Researcher: The target is a bacterial DUF5615 domain-containing protein: MSAARLYVDEDVHSAVAAQLRRRGYDVTSAGESGNLGASDGAQLEFAAFQGRAILTFNVGDFCRLHTEYIRTGREHCGVIVSDQVPIGEVVKRCVRLLSTLTADELRGDTQFLGSWR

The starting nanobody, numbered sequentially rather than by an antibody scheme, is: QVQLQESGGGLVQAGGSLRLSCAAAGRTSGINAMGWFRQAPGKEREFVGTMDWGGGSTYYADSVKGRFIISRDNAKNTVYLQMNSLKPEDTAVYYCAALMRLGGGSLFRTYWGQGTQVTVSS

This is the structural model for those sequences.
């Protein structure tokens, strides 16, 4: 039983990863991974390979990718989508989510960060 | 298409050690990372650990950190998993995986080995 590890997509403010790490969560970002400019599918594949759920503001594309993964029998480690809200709110909601759900509970699933107000 | 060949699985007593190997062959240009996943009976496949191809940075699941060590042979496109202090709960099929950069760098795709059984007896 382990807390989920997170990969922060390039469209999310870089400060989110840093603030979550300060709170003890295992978080990396697209910038730190050398993946700026990679497609949304590449971001998801990279995150899944590292055993990380992905956090993104690109709701539509990642919901579509989730559906594609299901249809083709592929698995990711969780997709967390959010509206663009202030950085502090993103961090607060991520802390609630990550402290509540295990990595196993997130695997293969989609979560709306707005539900973690 | 990259092909992954795993070896080194088997039966071992609790507290013992095993070393798994995975060689990448065929289309090996574009390897971004290699690593290991495992699947115990009745459970979903879980991340064990990976090594980035460029810098050699390693990442591990909490359940194996401090006991398992990933290394590679830089010349052979081969990754190893040294498993120490083995426990019955480490019993699983261990899969090698390679993250391949495709499409001129805009795409990634994961390729899997066939798996090798590790059984840890109490």

Modeller: All structures and binding outcomes here are computed predictions, and none has been measured.

Researcher: Do the binder swaps L99R, F108Y and T110W together weaken or strengthen its grip?

Modeller: They weaken the predicted grip greatly. In the starting design, these CDR3 residues cover the target's helical patch of A42, E45, F46 and F49, with T110 hydrogen-bonding to E45. The variant cannot be placed reliably. Three larger side chains may crowd the patch, but none can be blamed individually.

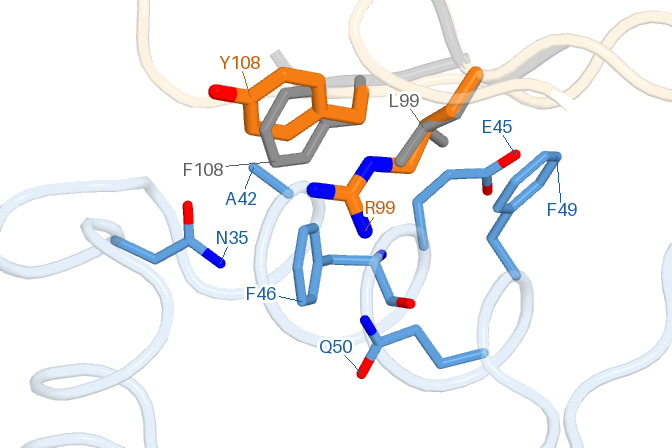
L99R and F108Y, overlaid on the earlier pose near target E45, F46 and F49, with old side chains gray, new ones orange and target residues blue. Dashes in these pictures mark polar contacts in a single prediction; the description keeps to bonds found in a majority of the models.

Researcher: Does L99Y alone strengthen or weaken the complex?

Modeller: It weakens the modelled complex severely. Leucine rests against the target's E45, F46 and F49, whereas tyrosine yields no dependable arrangement. The space is probably too tight for a ring.

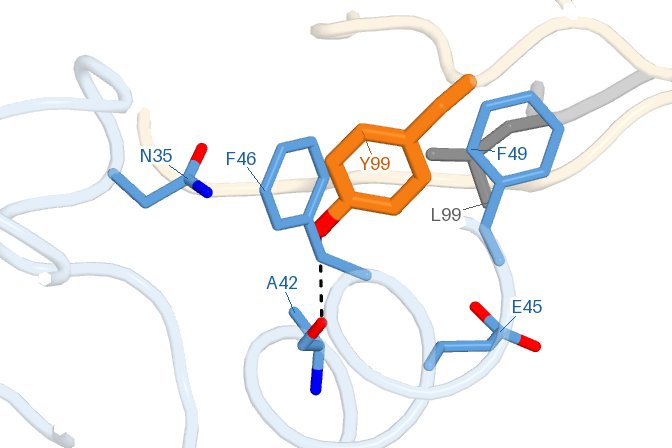
L99Y near target E45, F46 and F49.

Researcher: Is F108K a gain-of-affinity swap?

Modeller: No, predicted affinity is about unchanged, so the starting design remains the current lead. Lysine loses phenylalanine's contact with target F46, but still lies along A42 and E45 and adds a hydrogen bond to N35. Its long carbon chain and polar tip may together compensate for the ring.

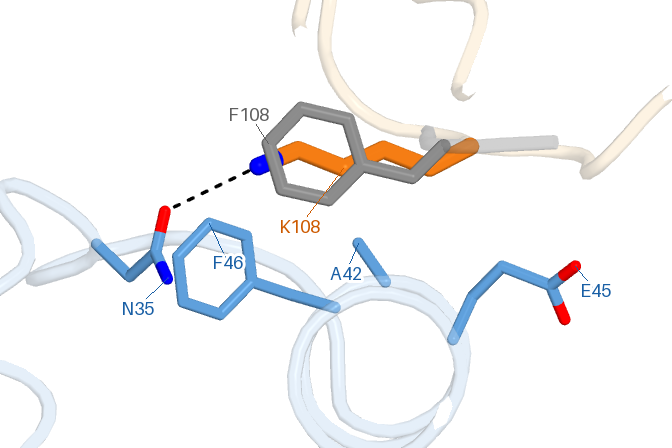
F108K with target N35, A42, E45 and F46.

Researcher: Does L107F in CDR3 loosen or tighten the grip?

Modeller: Neither, the computed grip is essentially the same. Leucine only grazes the target's S39 and A42, and phenylalanine grazes just A42. With so little contact, a larger hydrophobic group seems to have little to offer.

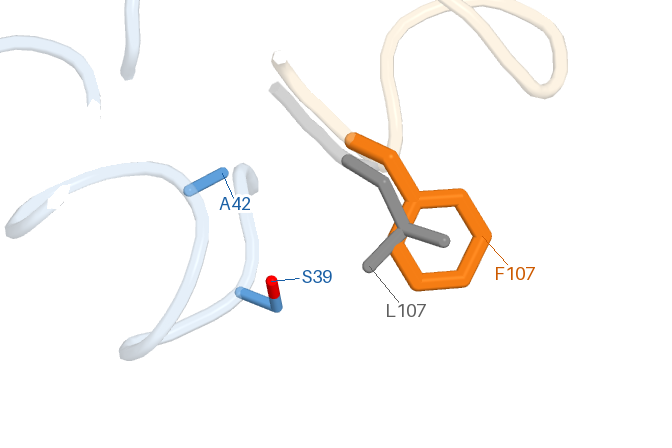
L107F beside target S39 and A42.

Researcher: Do D52E, L99V and F108I strengthen or weaken the complex?

Modeller: They weaken it sharply in the prediction. D52, in CDR2, only brushes target Q50, while L99 and F108 cover the helical patch. The new design has no trustworthy pose. Two shorter, branched side chains might fit that patch poorly, though the swaps cannot be separated.

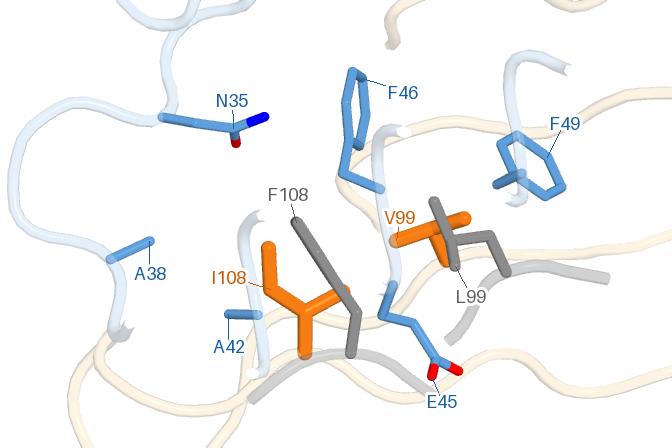
F108I and L99V near target A42, E45, F46 and F49.

Researcher: Does F108S raise affinity?

Modeller: No, it lowers predicted affinity. Phenylalanine spans the target's A42, E45 and F46, and with serine the binder's placement becomes uncertain. Since lysine is tolerated, this position seems to need reach more than aromaticity.

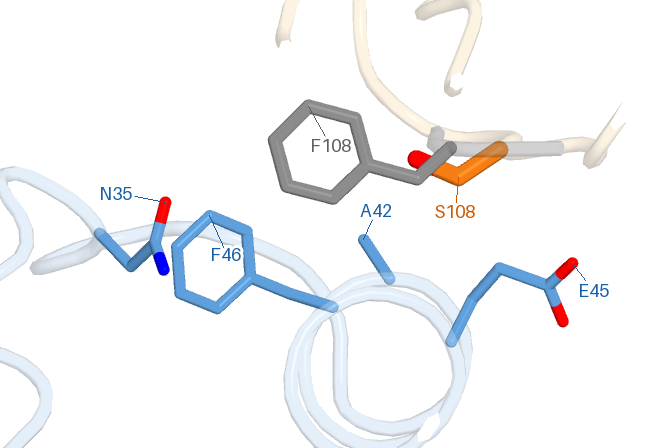
F108S near target A42, E45 and F46.

Researcher: Does T110M weaken or strengthen the hold on the target?

Modeller: It weakens the modelled hold. Threonine touches target F49 and hydrogen-bonds to E45 through both backbone and side chain. Methionine gives no reliable pose, plausibly because it is longer and lacks the hydroxyl that suits a glutamate partner.

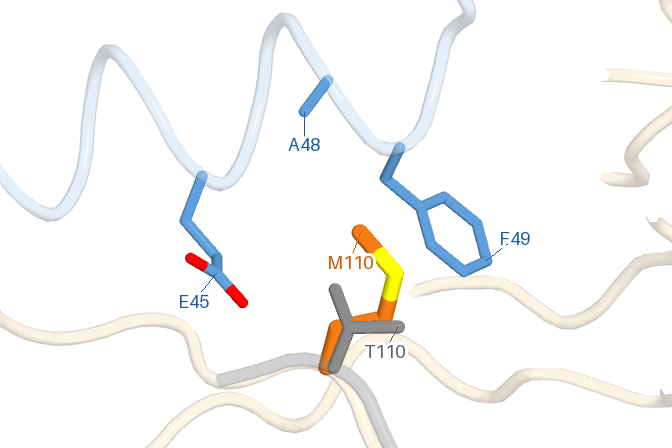
T110M beside target E45 and F49.

Researcher: Is the complex stronger or weaker with M34K, S106Q and R109K?

Modeller: Neither, as predicted, so the current lead stays. CDR1 position 34 skims target F49 either way. In CDR3, Q106 keeps the backbone bond to target S39 and adds another, while K109 no longer sits by the like-charged target R74. The binder's R101 and F108 reach target N35, but its L99 leaves E45. These shifts bring no clear net benefit.

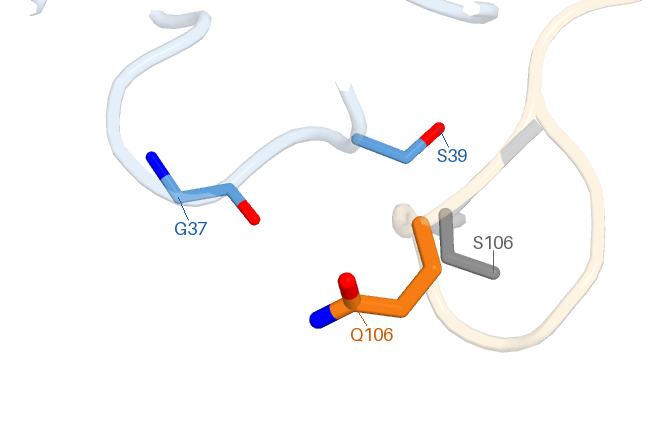
S106Q near target G37 and S39.

Researcher: Is N32L in CDR1 an affinity gain?

Modeller: No, computed affinity falls. Asparagine makes only glancing contact with target F46, yet the leucine design cannot be positioned with confidence. That faint contact does not explain the loss.

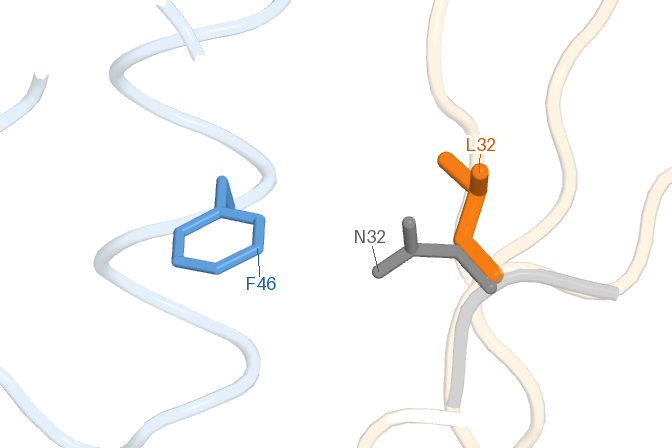
N32L next to target F46.

Researcher: Does its neighbour A33I weaken or strengthen the grip?

Modeller: It weakens the predicted grip. Alanine's methyl sits against the target's F49 ring, and isoleucine leaves the pose unresolved. There is probably room for only a small side chain.

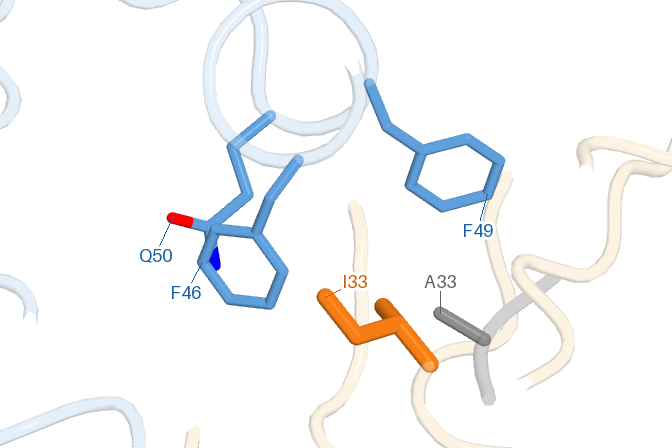
A33I near target F46, F49 and Q50.

Researcher: Does G105M in CDR3 strengthen or weaken the complex?

Modeller: It strengthens the modelled complex greatly, and this design becomes the current lead. Glycine has no lasting contact with the target. Methionine lies against N35 and A38 in a target loop and makes a backbone-to-backbone hydrogen bond with S39. Its flexible, nonpolar chain probably covers previously unused surface. A salt bridge also appears between binder K65 and target D26.

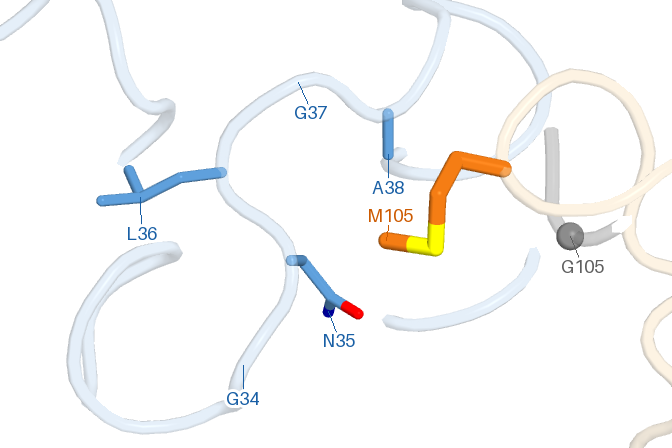
G105M along the target loop from G34 to A38.

Researcher: On that design, does D52N improve affinity?

Modeller: No, expected affinity hardly moves, and the swap is not kept. Aspartate brushes target Q50, asparagine brushes F46 and Q50, and the binder's K65 bridge disappears. Neither that bridge nor the charge at 52 seems essential.

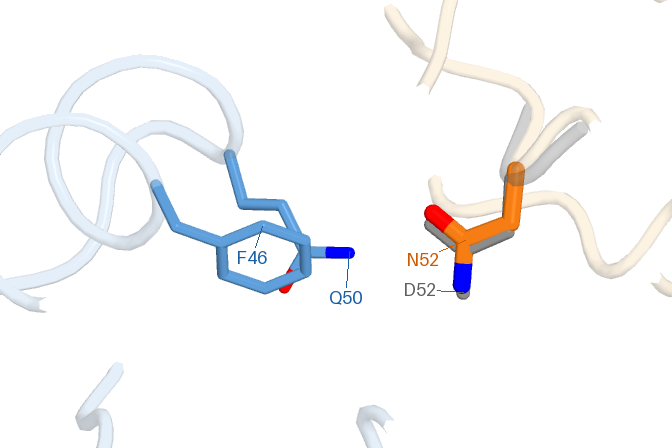
D52N near target F46 and Q50.

Researcher: Does N32V loosen or tighten the grip?

Modeller: It loosens the computed grip. Valine meets target F46 more fully than asparagine does, but binder D62 moves near the like-charged target D26 and the K65 bridge is lost. Taken with N32L, this suggests that position 32 prefers its polar amide to a hydrophobic group.

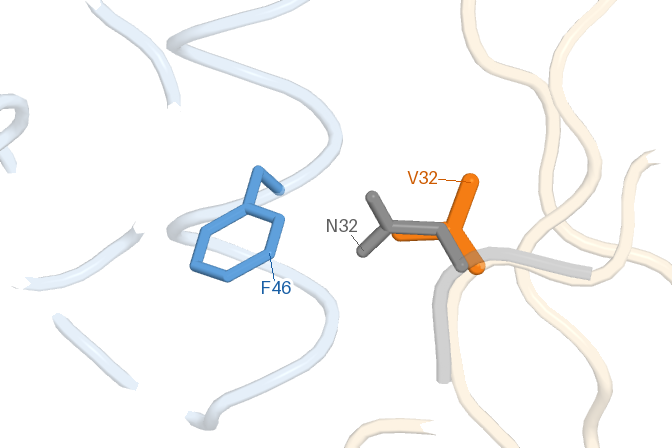
N32V next to target F46.

Researcher: Does T50Y in CDR2 strengthen or weaken the complex?

Modeller: It weakens the predicted complex. Tyrosine keeps threonine's contact with target F49 and adds packing and a hydrogen bond with Q50. However, the binder's Y59 loses Q50, and the K65 bridge goes. The large ring may gain its contacts by displacing a neighbour.

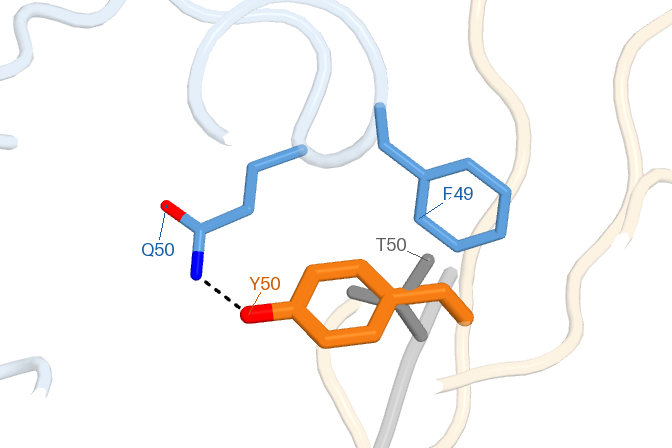
T50Y with target F49 and Q50.

Researcher: Is L99N a gain-of-affinity swap?

Modeller: Yes, predicted affinity improves, making this the current lead. Of leucine's three target partners, E45, F46 and F49, asparagine keeps only F49. Meanwhile, binder R101 hydrogen-bonds to the backbone of target G34, and binder F108 gains target N35 and A38. A compact, polar residue may let CDR3 settle closer to that loop, which also fits tyrosine's poor showing.

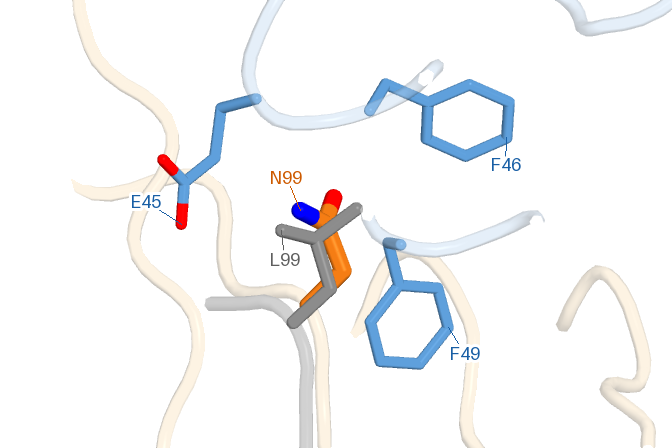
L99N near target E45, F46 and F49.

Researcher: Do M34V, D52E and R109K together weaken or strengthen the grip?

Modeller: They strengthen the modelled grip, and all three join the current lead. D52 by now hydrogen-bonds to target Q50, and the longer glutamate keeps that bond while also touching and bonding to S33. K109 avoids arginine's closeness to target R74, and position 34 still just skims F49. Binder T50 and Y59 gain target Q50 and T28, respectively. Glutamate's reach is a plausible contributor, but no swap is isolated.

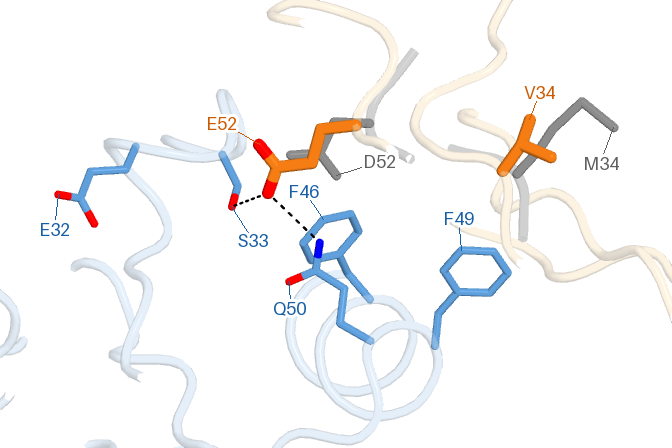
D52E and M34V near target S33, F49 and Q50.

Researcher: Does Y59I in CDR2 strengthen or weaken the complex?

Modeller: It weakens it drastically in the prediction. Tyrosine lies across the target's T28 and Q50, while isoleucine produces no convincing pose. A shorter, branched chain probably cannot span both as the flat ring does.

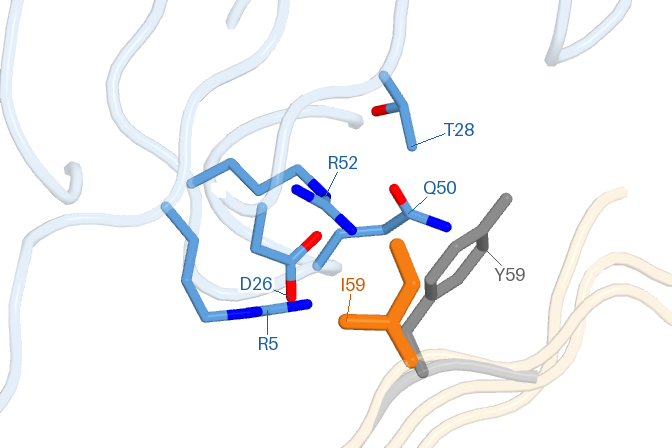
Y59I, overlaid on the earlier pose near target R5, T28 and Q50.

Researcher: Does A97V in CDR3 raise affinity?

Modeller: No, computed affinity drops steeply. Both residues touch target F49, and binder E44 even gains a salt bridge with target R107, so the contacts do not account for the drop. Two extra methyl groups may strain a snug fit around F49.

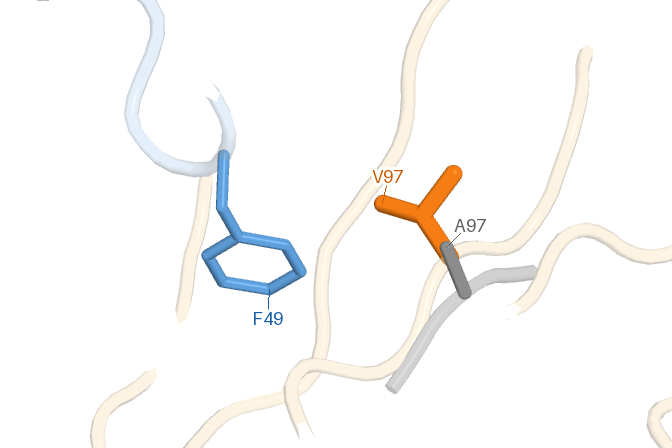
A97V beside target F49.

Researcher: Do N32V, Y59L and N99V weaken or strengthen the grip?

Modeller: They weaken the predicted grip greatly. V32 still touches target F46 but lacks the hydrogen bond that N32 now makes to target N35. L59 keeps Q50 and trades T28 for R5, while V99 keeps F49. Binder Y60 and D62 gain polar contacts with target R5, but binder F47 loses R5 and G51, and T50 loses Q50. The binder seems to sit differently, and the blame cannot be apportioned.

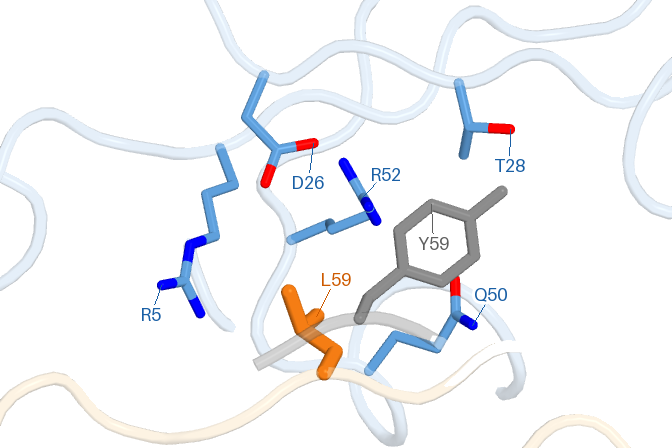
Y59L near target R5, T28 and Q50.

Researcher: Which design is best overall?

Modeller: The one carrying G105M, L99N, M34V, D52E and R109K. It has a confidently modelled interface and is predicted to bind far better than the start: QVQLQESGGGLVQAGGSLRLSCAAAGRTSGINAVGWFRQAPGKEREFVGTMEWGGGSTYYADSVKGRFIISRDNAKNTVYLQMNSLKPEDTAVYYCAANMRLGGMSLFKTYWGQGTQVTVSS

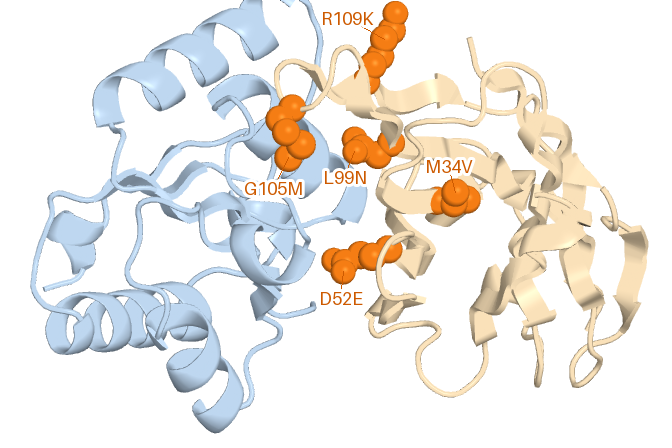
The whole final complex, with the target pale blue, the binder pale orange and side chains that differ from the start as orange spheres.

Researcher: What does this target want from a binder?

Modeller: The predictions favor a close fit around the target's F49, surrounded by the binder's A33, F37, T50, A97, N99 and T110. Keep alanine at 33 and 97, threonine at 50, and a compact residue at 99, where asparagine does best. Threonine at 110 suits target E45 with its hydroxyl.

They also favor covering the target loop from G34 to S39, using methionine at binder position 105 and hydrogen bonds from N32, R101 and the S106 backbone. Binder position 108 needs a side chain long enough to reach target A42 and E45, such as phenylalanine or lysine. Around target Q50, the binder's F47 and Y59 provide aromatic surface, and E52 supplies hydrogen bonds, although its benefit appears only in combination.

Avoid added bulk around target F49, hydrophobic replacements for binder N32, and shortening binder residues 59 or 108. Extra contacts alone are a poor guide, since several designs gain them and are still predicted to bind less well.